Scientist: The target is a helix-turn-helix domain-containing protein from Serratia.

Target sequence: MNTFRCCINQLAKERGITIKQIAQRIGVSRSTAVRMMNSDALSQSGRQMFAIAVGVTLKDINEICRMIDEMEGDFKKGDNHGH

Starting nanobody sequence: QVQLVQSGGGLVQAGGSLRLSCAASVRRFSFMDLGWYRQAPGKQRELVADISYLGRTNYADSGKGRFTISRDNAKNTVYLQMNRLKPEDTAVYYCHAVNAFNPSQSAWGQGTQVTVSS

Modelled complex:
């Protein structure tokens, strides 16, 4: 799963912000916003545009993404550790 | 590896109280949504209460007004305070933790028996 998309999806959901509104705020079509969110190569300036659109800082985005990646190792090694 | 270690169950008289604890060995506890579930023999596991990583709480009707979920991020621990216990509260109680930002990152506690005698 794309970490950036996970981060933006949750932040938007918490704030009641739709993908259409994100697209409007960054100045692109809805389909372009979805493509950008799914990109593994989105630049830091692109990530900054999304941060502004959902009302957080780029630092917040980068911290959340780092947290998701960090915890992947905790769960992945133990295979969801239900056993 | 993520581990959720539960404590605080046992046998109690109807009308009594118990406090369940669940300590998590997860690195980023403050990003976790936490919940308590219960399962009586022959029944499906059901939600009792949850608390989001932002502190928002939600309660199932069966325990509303009697049960209180809380969290202590400094101790990596979630609690369920159960008051005015009834025999129908008898079940194995499980804590659950899930990363608010990635639902596939989740774990269950080992379960603790709560038995309420009439």
């Amino acid at each position: 799963m794309n970490t950036f998309r996970c981060c933006i999806n949750q932040l938007a959901k918490e704030r009641g912000i739709t993908i259409k509104q994100i697209a409007q705020r960054i100045g692109v079509s809805r389909s372009t916003a979805v493509r950008m969110m799914n990109s593994d190569a989105l630049s830091q300036s692109g990530r900054q545009m999304f941060a502004i659109a959902v009302g957080v800082t780029l630092k917040d985005i980068n911290e959340i993404c780092r947290m998701i990646d960090e915890m992947e190792g905790d769960f992945k090694k133990g295979d969801n550790h239900g056993h | 590896q993520v581990q959720l270690v539960q404590s605080g169950g046992g046998l109690v008289q109807a009308g009594g109280s118990l406090r369940l604890s669940c300590a998590a060995s997860v690195r980023r506890f403050s990003f976790m949504d936490l919940g308590w579930y219960r399962q009586a023999p022959g029944k499906q596991r059901e939600l009792v209460a949850d608390i989001s990583y932002l502190g928002r709480t939600n309660y199932a009707d069966s325990g509303k007004g009697r049960f209180t979920i809380s969290r202590d991020n400094a101790k990596n621990t979630v609690y369920l305070q159960m008051n005015r216990l009834k025999p129908e509260d008898t079940a194995v109680y499980y804590c659950h933790a899930v990363n608010a930002f990635n639902p596939s990152q989740s774990a269950w506690g080992q379960g603790t028996q709560v038995t309420v005698s009439s």

Colleague: All the structures and binding outcomes here come from computation, not from measurement.

Scientist: Numbering each chain sequentially, what happens with histidine in place of the binder's Arg28, in CDR1?

Colleague: Predicted affinity increases, and this becomes the best design so far. Histidine keeps arginine's contacts with the target's Met67 and Met71, and trades the salt bridge to Glu70 for a hydrogen bond. A compact ring may suit this spot better than a long, flexible chain.

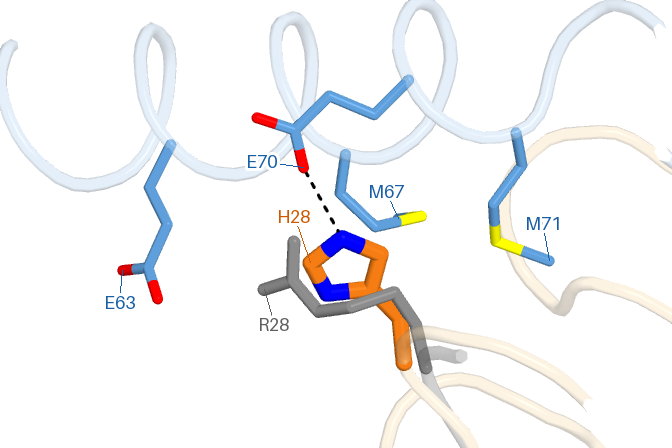
Histidine replaces Arg28 near the target's Met67, Glu70 and Met71, with the old side chain gray, the new one orange and target residues blue. Only one of the repeated predictions is pictured each time, with dashes for its possible hydrogen bonds; only those that persist from model to model count as bonds in the text.

Scientist: And arginine in place of Tyr53 in CDR2, with phenylalanine in place of Asn99 and aspartate in place of Ser104 in CDR3?

Colleague: That variant ranks better, so all three replacements carry forward. Arg53 forms a salt bridge with the target's Glu14, where tyrosine made a hydrogen bond. Asn99 lay against the target's Met67, whereas Phe99 spreads over Ile68, Met71, Glu72 and Phe75, a largely hydrophobic helical surface. Ser104 only grazed the target, and Asp104 makes no lasting contact. The pose also shifts, and no single replacement can take the credit.

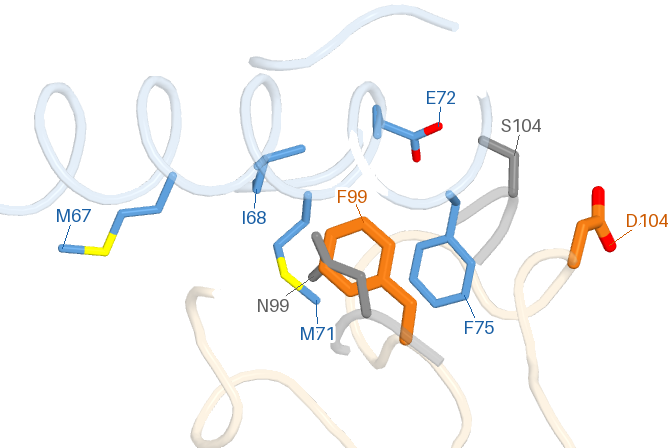
Phenylalanine replaces Asn99 and aspartate replaces Ser104, shown with the target's Met67, Ile68, Met71, Glu72 and Phe75.

Scientist: What about arginine in place of His28, leucine in place of Met32 in CDR1, and methionine in place of Phe101 in CDR3?

Colleague: Predicted affinity decreases sharply. Arg28 restores the salt bridge to the target's Glu70, and Leu32 meets the target's Met71 and Phe75 as methionine did. Met101 keeps the target's Gln10 and Ile68 but loses Cys7 and Ile64. Removing that ring may be costly, though the replacements cannot be separated here.

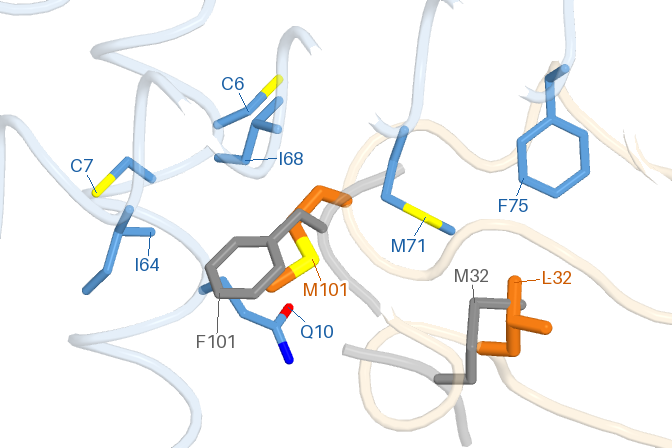
Methionine replaces Phe101 and leucine replaces Met32, shown with the target's Cys7, Gln10, Ile64, Ile68, Met71 and Phe75.

Scientist: How does lysine in place of Pro103, in CDR3, fare?

Colleague: It ranks about the same and is not kept. Proline has no persistent contact, and lysine only brushes the target's Gln10 and Lys13, so this position seems peripheral.

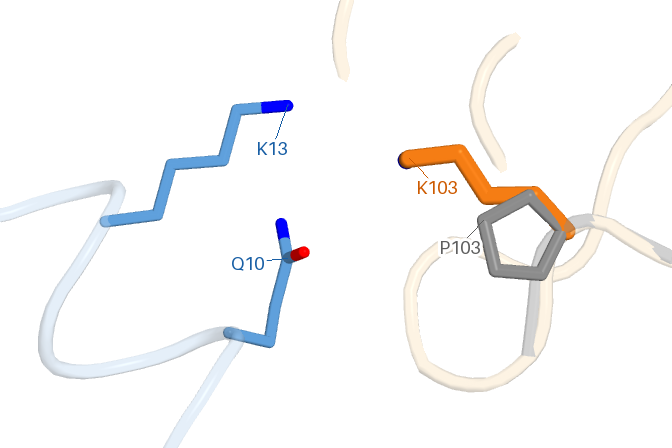
Lysine replaces Pro103 near the target's Gln10 and Lys13.

Scientist: Suppose we put asparagine in place of His28, tyrosine in place of Arg53 and asparagine in place of Phe99.

Colleague: The variant ranks far worse. Asn28 reproduces histidine's contacts, but Tyr53 exchanges the salt bridge with the target's Glu14 for a hydrogen bond. Asn99 returns to the target's Met67, leaving the surface from Ile68 to Phe75 that the ring covered. Those two reversions plausibly explain the drop, although an effect of Asn28 cannot be excluded.

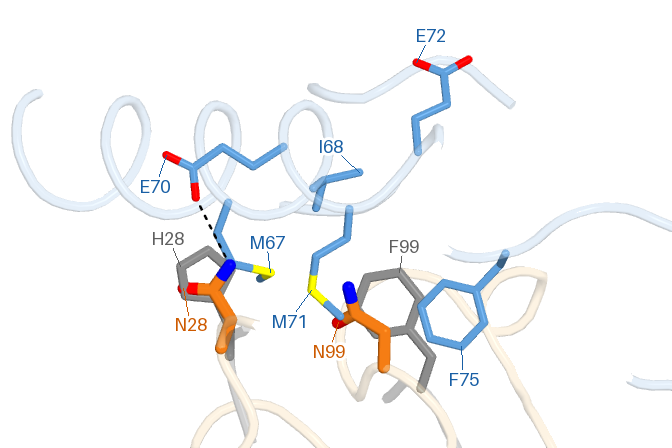
Asparagines replace His28 and Phe99, shown with the target's Met67, Ile68, Glu70, Met71, Glu72 and Phe75.

Scientist: What does methionine in place of Val26, in CDR1, do?

Colleague: Predicted affinity decreases, so valine stays. Both side chains rest against the target's Met71, but the binder's Met32 now loses its own contact with that residue. The longer chain may crowd a shared surface.

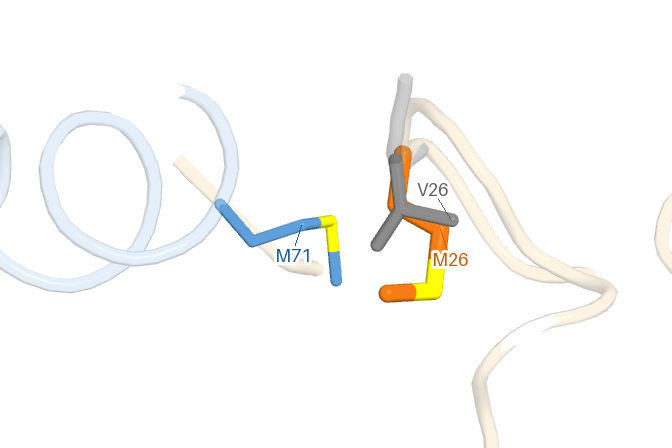
Methionine replaces Val26 beside the target's Met71.

Scientist: And leucine in place of Met32, by itself?

Colleague: This ranks better and becomes the best design so far. Leucine touches the same target residues as methionine, Met71 and Phe75. Nearby, the binder's Phe31 gains contact with Met71, and its Arg27 settles against the target's Asp74 with a backbone hydrogen bond. The shorter, branched side chain may let CDR1 sit more snugly. It also suggests that leucine was not the trouble when combined with Arg28 and Met101.

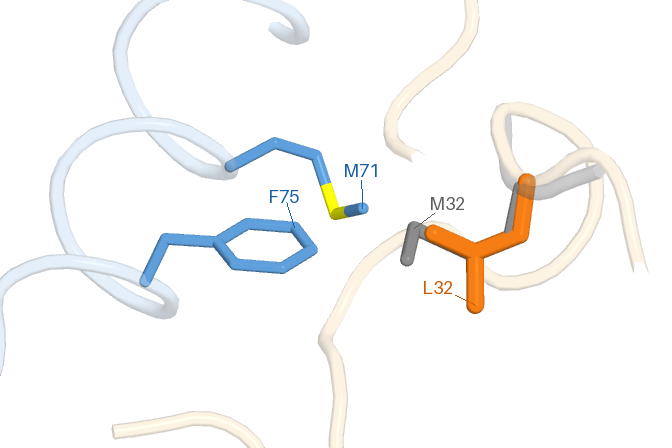
Leucine replaces Met32 beside the target's Met71 and Phe75.

Scientist: What comes of tyrosine in place of Phe31 in CDR1, isoleucine in place of Ala100 in CDR3, and methionine in place of Phe101?

Colleague: There is a large decrease in predicted affinity. Phe31 covers the target's Ile64, Met67, Ile68 and Met71, but tyrosine retains only Met67. Ile100 leans on the target's Gln10, which alanine scarcely reached. Met101 swaps the target's Cys7 and Ile64 for Cys6 and Met67. Both aromatic positions thus lose Ile64, a possible cause, though the blame cannot be divided.

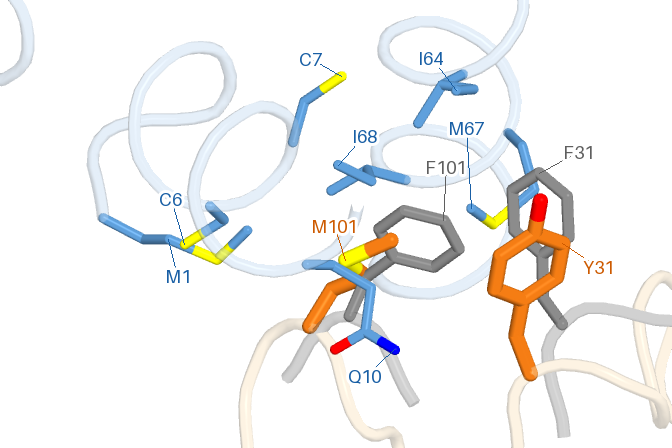
Methionine replaces Phe101 and tyrosine replaces Phe31, shown with the target's Cys6, Cys7, Gln10, Ile64, Met67 and Ile68.

Scientist: How about proline in place of Ser106, in CDR3?

Colleague: It ranks much worse. Serine only skims the target's Phe75 and proline has no stable contact, which alone explains little. However, the binder's Gln105 also loses Phe75, and its Arg27 lies less closely against the target's Asp74. Proline restricts the backbone and lacks an amide hydrogen, so it may distort the loop.

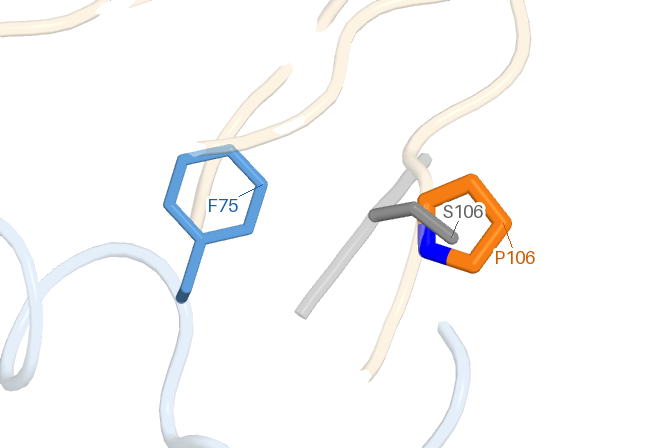
Proline replaces Ser106 near the target's Phe75.

Scientist: What if leucine goes in place of Arg53?

Colleague: Predicted affinity decreases steeply. Arginine lies along the target's Glu14 and pairs with its charge, while leucine hardly reaches Glu14 or Gln10. The binder's Phe31 also loses the target's Ile64. A hydrocarbon side chain seems a poor partner for this acidic spot.

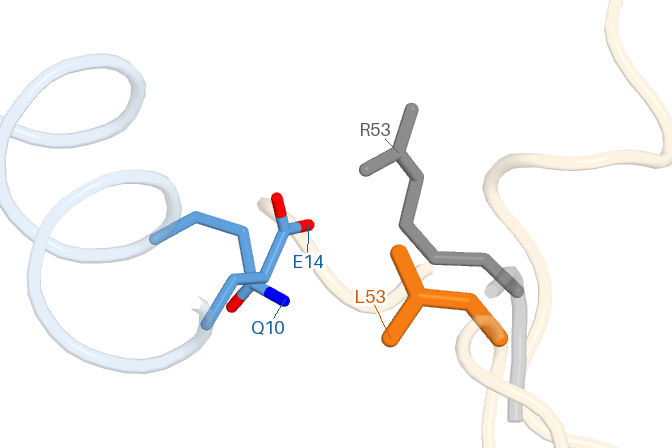
Leucine replaces Arg53 near the target's Gln10 and Glu14.

Scientist: Take threonine in place of Val26, phenylalanine in place of Leu54 in CDR2, and isoleucine in place of Ser106.

Colleague: Together they rank far worse. The more polar Thr26 only grazes the target's Met71, which valine rested on. Phe54 keeps leucine's contact with the target's Glu14, and Ile106 stays as marginal as serine. The binder's Arg27 loses its backbone hydrogen bond to the target's Asp74, and Phe31 slips off the target's Ile64. CDR1 appears to loosen, but which replacement causes that is unclear.

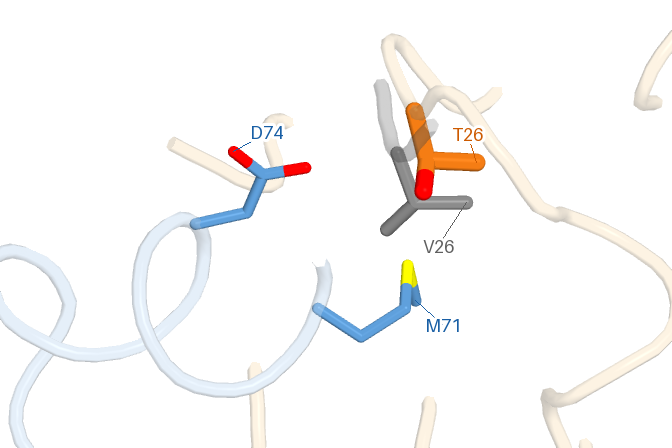
Threonine replaces Val26 near the target's Met71 and Asp74.

Scientist: And asparagine in place of Arg53?

Colleague: Predicted affinity decreases greatly. Asparagine hydrogen-bonds to the target's Glu14, but the salt bridge and arginine's close packing are gone, and the binder's Phe31 again loses the target's Ile64. Taken with leucine and tyrosine, this suggests that the position needs positive charge and reach.

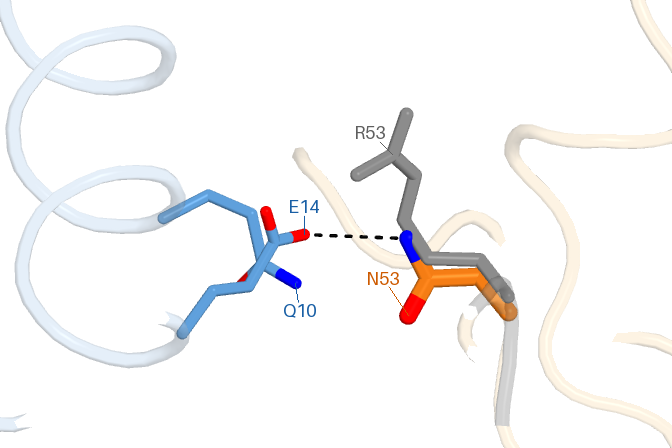
Asparagine replaces Arg53 near the target's Gln10 and Glu14.

Scientist: What happens with phenylalanine in place of Arg27, in CDR1?

Colleague: The variant ranks worse. The ring still lies against the target's Glu70 and Asp74, and the backbone hydrogen bond to Asp74 survives. It cannot supply arginine's salt bridge to Asp74 or its hydrogen bond to the Glu70 backbone, which probably accounts for the loss.

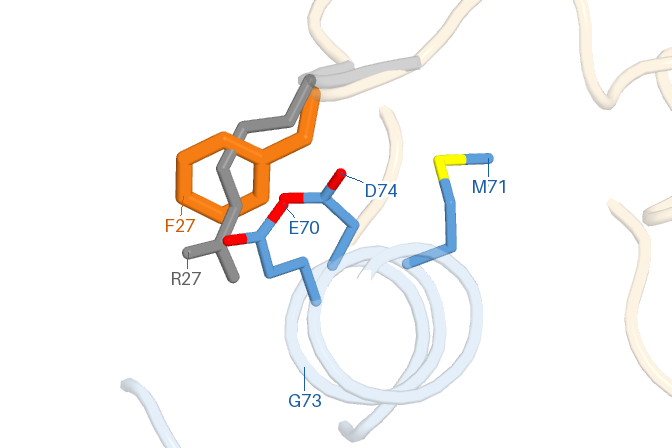
Phenylalanine replaces Arg27 beside the target's Glu70, Met71, Gly73 and Asp74.

Scientist: How do glutamine in place of Arg27, arginine in place of Leu54 and threonine in place of Phe101 fare together?

Colleague: They rank far worse, and the prediction cannot place the nanobody reliably, so the new contacts are unknown. Glutamine removes the charge that paired with the target's Asp74, arginine changes a contact with its Glu14, and threonine removes the ring spanning its Cys7, Gln10, Ile64 and Ile68. Any of these could contribute.

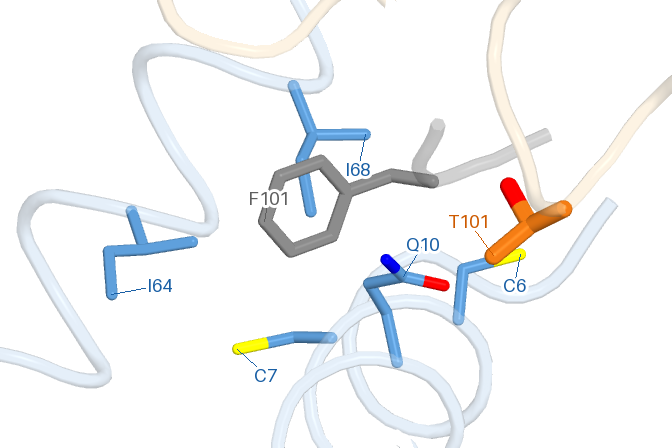
Threonine replaces Phe101 near the target's Cys7, Gln10, Ile64 and Ile68, with the variant laid onto the earlier design's pose.

Scientist: What about tyrosine in place of Phe31 alone?

Colleague: That is enough for a large decrease in predicted affinity. Tyrosine keeps the target's Met67 but loses Ile64, Ile68 and Met71. It differs from phenylalanine only by a hydroxyl, which probably finds too little room or no polar partner on this hydrophobic patch.

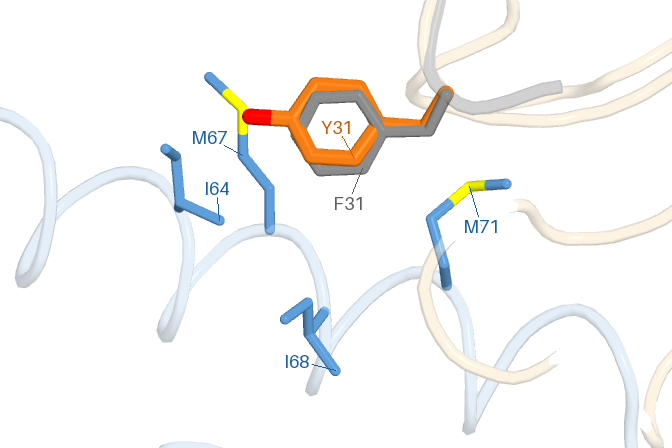
Tyrosine replaces Phe31 near the target's Ile64, Met67, Ile68 and Met71.

Scientist: And phenylalanine in place of Gln105, in CDR3?

Colleague: Predicted affinity is essentially unchanged, so glutamine stays. The ring keeps glutamine's contact with the target's Phe75 and adds Glu72 and Lys76. Those charged neighbours may offer an aromatic ring little reward.

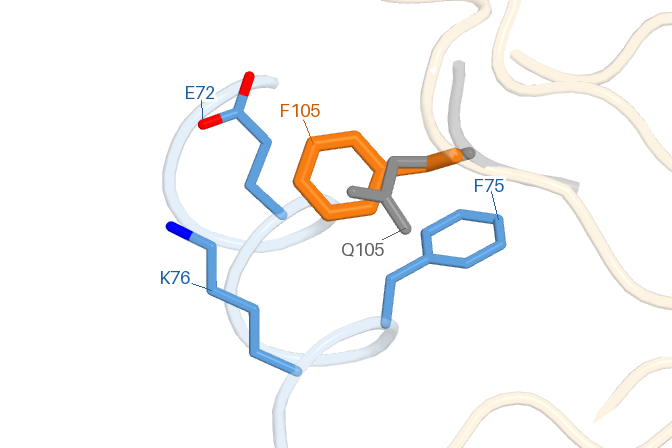
Phenylalanine replaces Gln105 beside the target's Glu72, Phe75 and Lys76.

Scientist: What of tyrosine in place of Phe31, isoleucine in place of Leu54 and glutamate in place of Phe99?

Colleague: This variant ranks much worse. Tyr31 holds the target's Ile64 and Met67 but loses Ile68 and Met71, while Ile54 touches the target's Glu14 as leucine did. Glu99 keeps the target's Met71 and Phe75 but loses Ile68 and Glu72. A negative charge seems ill suited to a hydrophobic surface bordered by glutamate, though Tyr31 could explain the drop by itself.

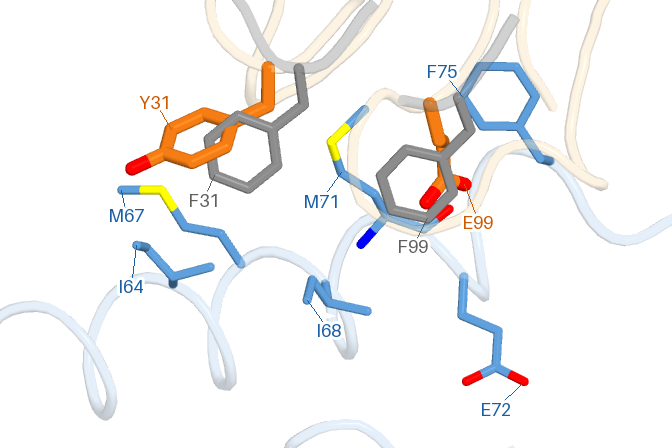
Glutamate replaces Phe99 and tyrosine replaces Phe31, shown with the target's Ile64, Met67, Ile68, Met71, Glu72 and Phe75.

Scientist: Which design is best overall?

Colleague: The one carrying His28, Leu32, Arg53, Phe99 and Asp104. It ranks far better than the starting nanobody, and its interface is predicted with confidence.

Final sequence: QVQLVQSGGGLVQAGGSLRLSCAASVRHFSFLDLGWYRQAPGKQRELVADISRLGRTNYADSGKGRFTISRDNAKNTVYLQMNRLKPEDTAVYYCHAVFAFNPDQSAWGQGTQVTVSS

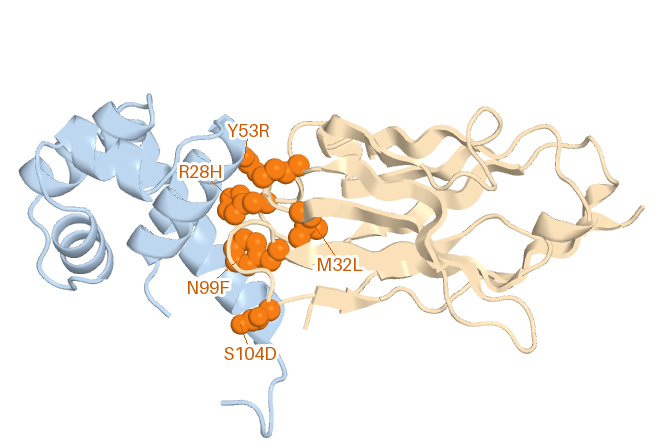
The final complex shows the target in pale blue and the binder in pale orange, with side chains that differ from the start as orange spheres.

Scientist: So what does this target want from a binder?

Colleague: The predictions favor hydrophobic cover for the target's helical face of Ile64, Met67, Ile68, Met71 and Phe75. The binder supplies it with phenylalanines at 31, 99 and 101 and compact aliphatic residues at 26 and 32. The evidence is direct for Val26, Phe31 and Leu32, while Phe99 and Phe101 change only alongside other replacements.

Around that face, the predictions favor partners for the target's acidic residues: Arg53 for Glu14, Arg27 for Asp74, and a hydrogen-bonding His28 for Glu70. They argue against removing either arginine's charge, adding a hydroxyl at 31, lengthening 26 or putting proline at 106. Extra contacts at 103 and 105 bring no predicted gain.